Designing a nanobody against a Romboutsia lituseburensis protein

A proline sits in a strand of this target, part of a site that also takes in a helix and neighbouring loops. The target is the putative Se/S carrier protein-like domain-containing protein of Romboutsia lituseburensis, possibly just one domain of it. Every structure and outcome here is a computer prediction, and nothing has been measured in a lab.

Target sequence: MNEMYIVSFNSTHHAIRSDKLFGEKNITCTTLPTPREITASCGISVRFLEKDIEIVKEILSSNNIEYKGIYNIKKLADGKKEVSQIG

Starting nanobody: QVQLVESGGGLVQPRGSLRLSCAASGFTISLALVSWYRQAPGKEREMVSTIGTEWGETNYSDSVKGRFTISRDNAKNTVYLHMNSLKPEDTAVYYCNAYNRAIYPWGQGTQVTVSS

Backbone model:
Amino acid sequence: MNEMYIVSFNSTHHAIRSDKLFGEKNITCTTLPTPREITASCGISVRFLEKDIEIVKEILSSNNIEYKGIYNIKKLADGKKEVSQIG
Amino acid sequence: QVQLVESGGGLVQPRGSLRLSCAASGFTISLALVSWYRQAPGKEREMVSTIGTEWGETNYSDSVKGRFTISRDNAKNTVYLHMNSLKPEDTAVYYCNAYNRAIYPWGQGTQVTVSS
Repeated sequence: MNEMYIVSFNSTHHAIRSDKLFGEKNITCTTLPTPREITASCGISVRFLEKDIEIVKEILSSNNIEYKGIYNIKKLADGKKEVSQIG
Repeated sequence: QVQLVESGGGLVQPRGSLRLSCAASGFTISLALVSWYRQAPGKEREMVSTIGTEWGETNYSDSVKGRFTISRDNAKNTVYLHMNSLKPEDTAVYYCNAYNRAIYPWGQGTQVTVSS
């Protein structure tokens, strides 16, 4: 299943801060351009693993990090993408 | 030393084309998220396009989508911004920036001027 979980940011500063903090907590993650399905404008997001959804939410909340949203993106069999906001 | 060097800016006619280069030294550019920004006089710097390390993702601001293309040449350790159908409002200093957890370099910028 082609699937990813991301947190998207309106600020490069918050995206970078989150990526570094997730790394300090040993969360497997990487930065990427925010997928076009989420925003019309250019931005930075952090991809993380499904198993880490709750830990990611906790870190963002406890550190008062502003973000646009947390999303699941699936590539469907017909090549279309399905986007669900999960936080 | 970690460094990014932009080149390829200049004076160009409307509807013209330019290719900007962002050459990296001291690190492998394909292992970093690389973004092009631009700043026009009196305006805030804005992100124009970004290319990632995984899943082949690229993104563009609405103002340049369909006209600009970001690409990477790993053999030359360089990221490009191919600019087509240029307009006077594309006049700005263009900067490249790279990010991974170890480094966050910016280039010094290259001027693009679109005039009639």

Numbering is sequential along each chain, with no antibody scheme. The proline is target Pro33, which the binder's CDR1 and CDR2 loops touch, while CDR3 meets the helix around target Asp19. Each round changes the template, meaning the best design so far.

1. Q: What is E54H likely to do to binding? A: Likely nothing. In CDR2, Glu54 rests on target Thr30 and forms a salt bridge with target Arg47. His54 makes no lasting contact, and binder Thr58 loses its backbone hydrogen bond to target Arg36. The salt bridge therefore seems dispensable. The template stays.

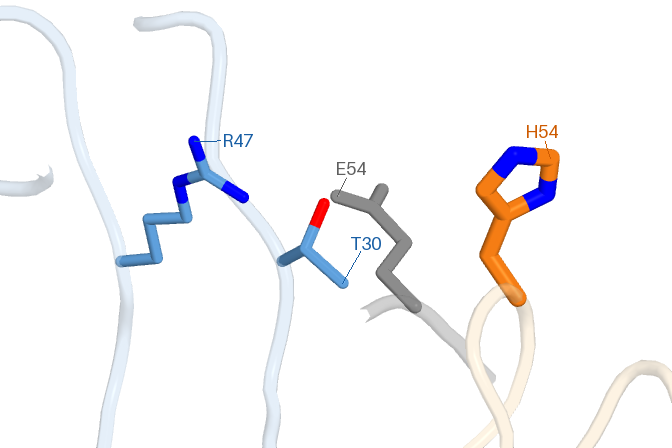
E54H beside target Thr30 and Arg47, with the old side chain gray, the new one orange and target residues blue. Throughout, dashed lines are the polar contacts of just the one model drawn; the description keeps to bonds found in a majority of the models.

2. Q: Is Y99T with Y104H affinity-enhancing, affinity-reducing or affinity-neutral? A: Strongly affinity-reducing, as predicted. Both CDR3 tyrosines lean on target Ile16, and Tyr99 also touches Thr31 and hydrogen-bonds to Asp19. The variant has no reliable placement on the target. Smaller side chains may leave Ile16 poorly covered, though either change could be responsible. Both are dropped.

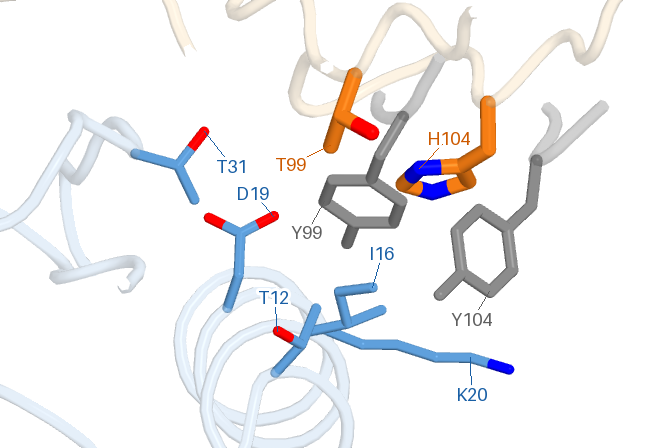
Y99T and Y104H near target Ile16, Asp19 and Thr31.

3. Q: Does T50R with T58W strengthen, weaken or preserve binding? A: Strengthens it, by this estimate. In CDR2, Thr50 touches only target Pro33. The longer Arg50 also reaches Cys42 and Ile44, and hydrogen-bonds to Thr12 and the Cys42 backbone. Trp58 keeps the backbone bond to target Arg36 and adds packing against it. The broader coverage plausibly helps, but neither change can take the credit alone. This becomes the template.

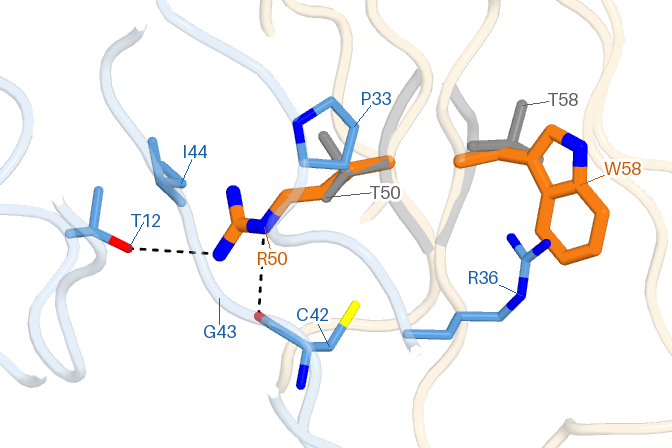
T50R and T58W with target Thr12, Pro33, Arg36, Cys42 and Ile44.

4. Q: Does E54S with W58K reduce binding? A: Yes, it is predicted to. Ser54 swaps the glutamate's packing and salt bridge for hydrogen bonds to target Thr30 and Arg47. Lys58 gives up the hold on target Arg36 and only grazes Pro33. Since round 1 tolerates losing the salt bridge, Lys58 is the likelier culprit, perhaps because its charge is unwelcome near Arg36. Neither change is kept.

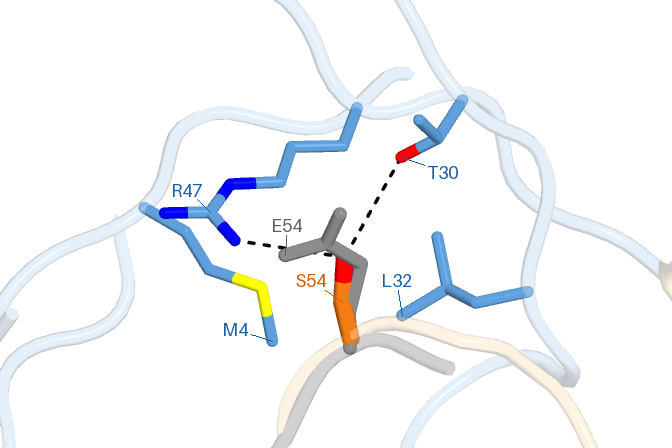
E54S beside target Thr30, Leu32 and Arg47.

5. Q: Is predicted binding lower or higher after E54R? A: Higher. This is surprising, because Arg54 lies against target Arg47, positive beside positive. Meanwhile binder Glu57 takes over the salt bridge to Arg47, and binder Trp55 loses contact with the target's N-terminus. Arginines can stack their flat ends, and the nearby glutamate may offset the repulsion. Arg54 joins the template.

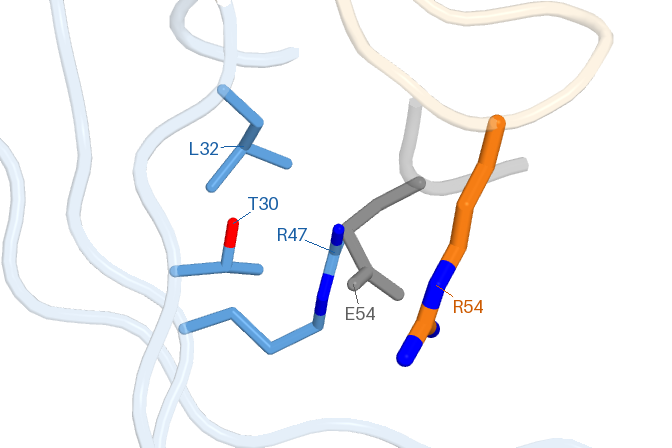
E54R beside target Thr30, Leu32 and Arg47.

6. Q: Is the binder improved by R101K with Y104R? A: It appears not; predicted binding worsens sharply. In CDR3, Arg101 forms a salt bridge with target Asp19, hydrogen-bonds to its backbone and touches Gly23, while Tyr104 covers Ile16. The variant finds no dependable pose. A charge beside hydrophobic Ile16 could be costly, but the pair leaves the cause open. The template stays.

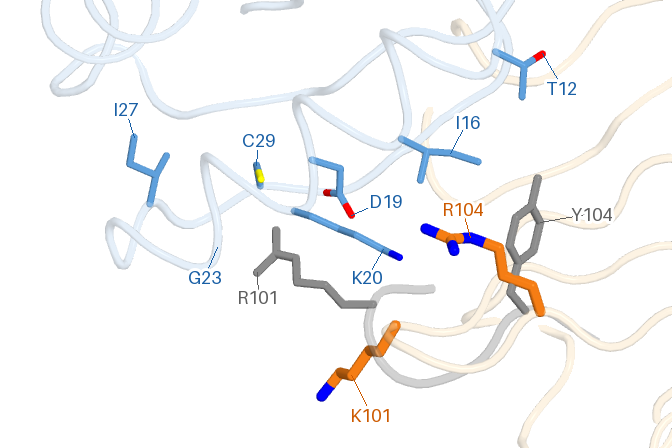
R101K and Y104R laid onto the template's pose, near target Ile16, Asp19 and Gly23.

7. Q: What are R50N and Y99D likely to do to binding? A: Likely diminish it greatly. Arg50 lies against target Pro33 and Ile44, and Tyr99 against Ile16, Asp19 and Thr31. Both replacements are short and polar, and no convincing complex emerges. Asp99 would also bring a negative charge toward target Asp19, a plausible source of repulsion. Both are discarded.

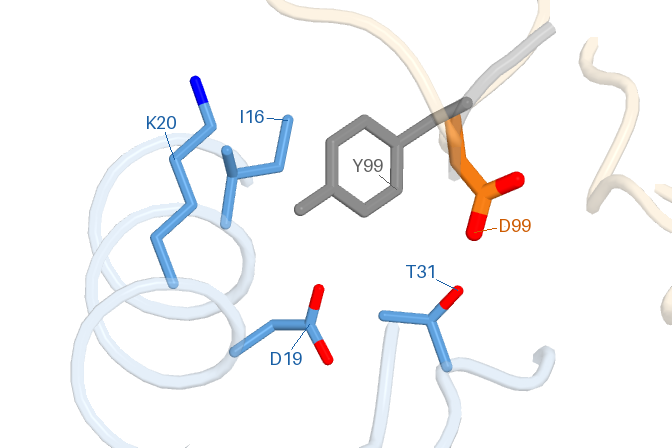
Y99D laid onto the template's pose, near target Ile16, Asp19 and Thr31.

8. Q: Does R101K alone count as affinity-enhancing, affinity-reducing or affinity-neutral? A: Affinity-reducing in the prediction, by a wide margin. Lysine keeps the charge that suits target Asp19, yet the binder loses its settled position. With Tyr104 in place, charge alone seems insufficient, and arginine's broader hydrogen-bonding end may matter. Arg101 stays.

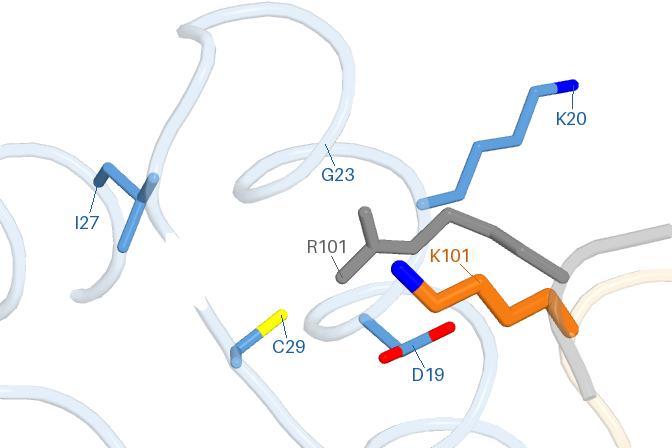
R101K near target Asp19, Gly23 and Cys29.

9. Q: What is the best estimate for R50L: does it strengthen, weaken or preserve binding? A: Preserves it, by this estimate. Arg50 touches target Pro33 and Ile44, whereas Leu50 touches Pro33 and Cys42. Binder Asn59 loses several contacts, but framework Met47 picks up target Ile44 and framework Tyr37 hydrogen-bonds to target Thr12. Nonpolar packing apparently serves as well here as a charged tip. With no gain, Arg50 stays.

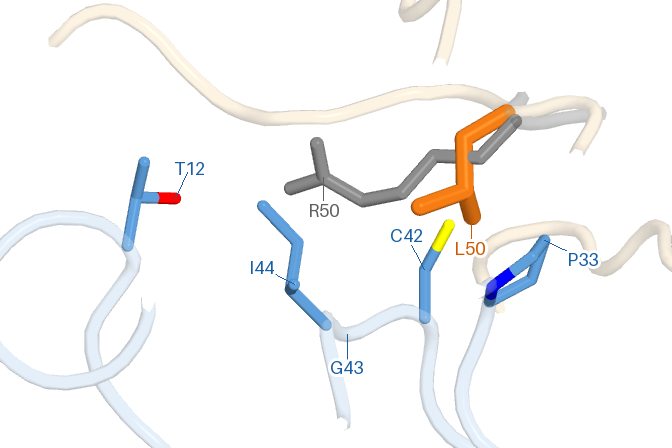
R50L with target Pro33, Cys42 and Ile44.

10. Q: Does Y104K reduce binding? A: Yes, severely, according to the prediction. The tyrosine ring rests on target Ile16, and with lysine there the binder has no trustworthy pose. As in round 6, a long, positive side chain may be a poor neighbour for that hydrophobic spot. The change is dropped.

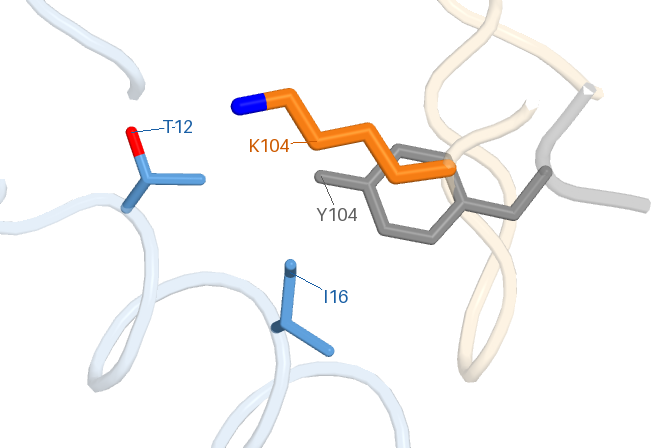
Y104K near target Thr12 and Ile16.

11. Q: Is binding expected to be lower or higher after R54K with R101N? A: Much lower. The changes replace the arginine that lies on target Arg47 and the one paired with target Asp19, and the complex becomes uncertain. Neutral Asn101 cannot form a salt bridge, which may explain this, although Lys54 could contribute. The template stays.

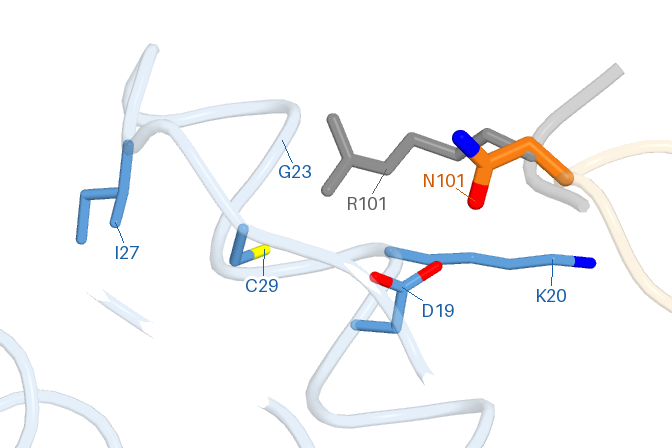
R101N laid onto the template's pose, near target Asp19 and Gly23.

12. Q: Do L33I and Y99N improve the binder? A: It appears not; modelled binding is far worse. In CDR1, Leu33 fits against target Leu32, Pro33 and Ile44. Isoleucine branches closer to the backbone, which could spoil that fit, and Asn99 lacks the ring that spans target Ile16 and Thr31. No reliable pose remains to tell these explanations apart. Neither change is kept.

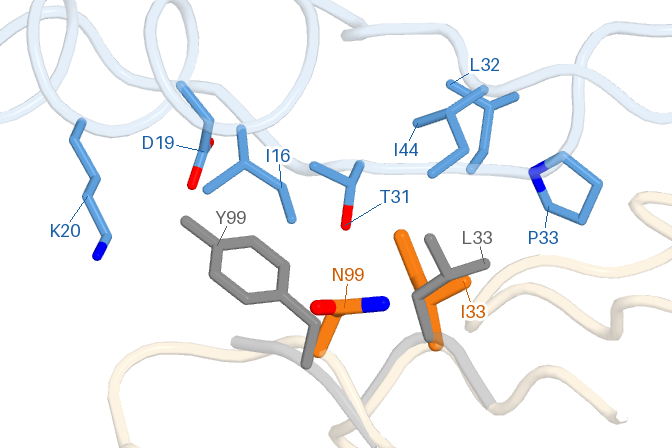
L33I and Y99N laid onto the template's pose, near target Ile16, Asp19, Pro33 and Ile44.

13. Q: What is R101K with Y104N likely to do to binding? A: Likely enhance it. Lys101 keeps the salt bridge to target Asp19 and the touch on Gly23, and its backbone partner is now Cys29 instead of Asp19. Asn104 leaves target Ile16 without finding a regular partner, while binder Tyr99 gains contact with target Lys20. Since R101K alone fares so badly in round 8, Asn104 is what makes lysine workable. Perhaps the smaller residue lets CDR3 settle differently, but the contacts do not show how. The pair enters the template.

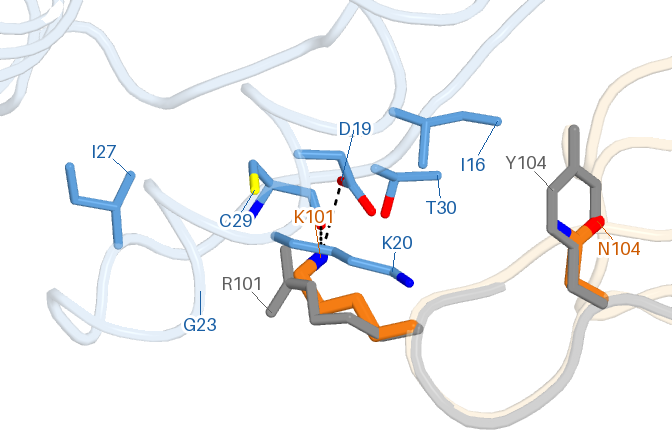
R101K and Y104N with target Ile16, Asp19, Gly23 and Cys29.

14. Q: Is L33F with N59D affinity-enhancing, affinity-reducing or affinity-neutral? A: Predicted to be heavily affinity-reducing. Binder Leu33 nestles against target Thr31, Leu32, Pro33 and Ile44. In CDR2, Asn59 touches Pro33 and Cys42 and hydrogen-bonds to the backbones of Thr34 and Gly43. The variant cannot be placed with confidence. Phenylalanine may be too bulky, and aspartate lacks asparagine's hydrogen-bond donor. Both are dropped.

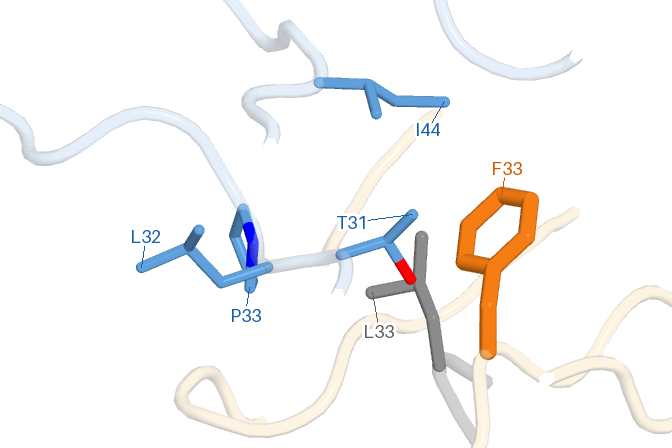
L33F near target Thr31, Leu32, Pro33 and Ile44.

15. Q: Would L33F with N59Y strengthen, weaken or preserve binding? A: Weaken it greatly, by this estimate. Again there is no dependable pose. Phe33 is common to both rounds, which suggests crowding near target Pro33. However, both also remove the Asn59 amide that bonds to the target backbone, so the blame is unresolved. The template stays.

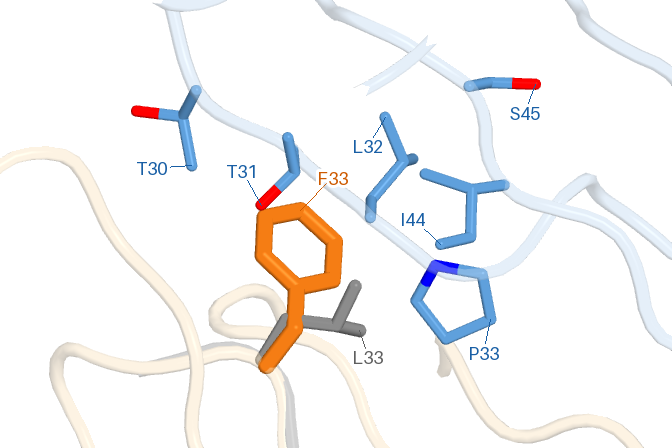
L33F laid onto the template's pose, near target Thr31, Pro33 and Ile44.

16. Q: Does Y99F reduce binding? A: Yes, the predicted drop is large. Tyr99 packs against target Ile16, Asp19, Lys20 and Thr31, and hydrogen-bonds to Asp19. Phenylalanine keeps the ring and lacks only the hydroxyl, yet no stable placement is found. That points to the hydrogen bond as an anchor. Tyr99 stays.

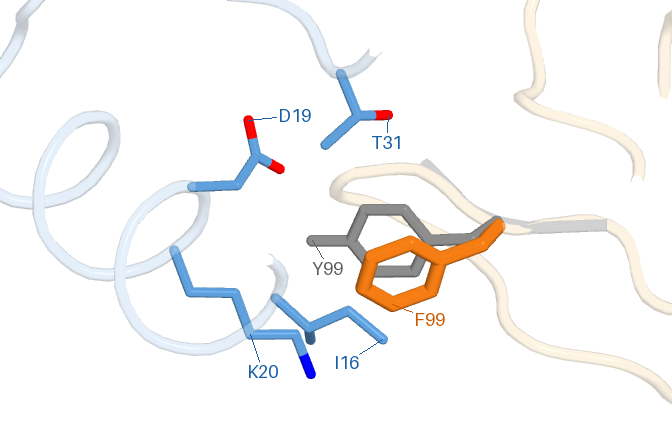
Y99F laid onto the template's pose, near target Ile16, Asp19, Lys20 and Thr31.

The best design overall comes from round 13 and carries T50R, E54R, T58W, R101K and Y104N. It is predicted to bind far better than the start, with a confidently modelled interface.

Final nanobody: QVQLVESGGGLVQPRGSLRLSCAASGFTISLALVSWYRQAPGKEREMVSRIGTRWGEWNYSDSVKGRFTISRDNAKNTVYLHMNSLKPEDTAVYYCNAYNKAINPWGQGTQVTVSS

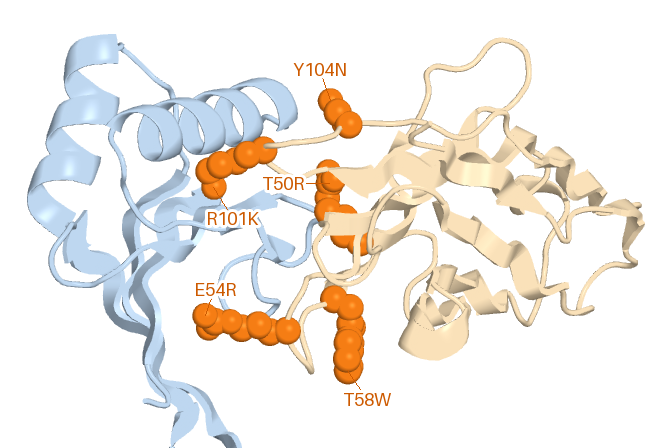
The final complex, with the target pale blue, the binder pale orange and side chains that differ from the start as orange spheres.

So what does this target want? At its helix, the predictions favor a binder with Tyr99, hydroxyl included, and a positive residue at 101, both engaging target Asp19. That residue can be arginine alongside Tyr104 or, better, lysine alongside Asn104. They disfavor Lys101 with Tyr104, and a positive charge at 104 near target Ile16.

Around target Pro33, Cys42 and Ile44, the predictions favor arginine or leucine at binder position 50, along with Leu33 and Asn59, although those two are only ever replaced alongside other changes. Trp58 at target Arg36 belongs to the favored set, with the same caveat. At target Arg47, they prefer binder Arg54, supported by Glu57, to the original glutamate. Seemingly mild swaps deserve caution throughout, since even removing one hydroxyl can undo the modelled interface.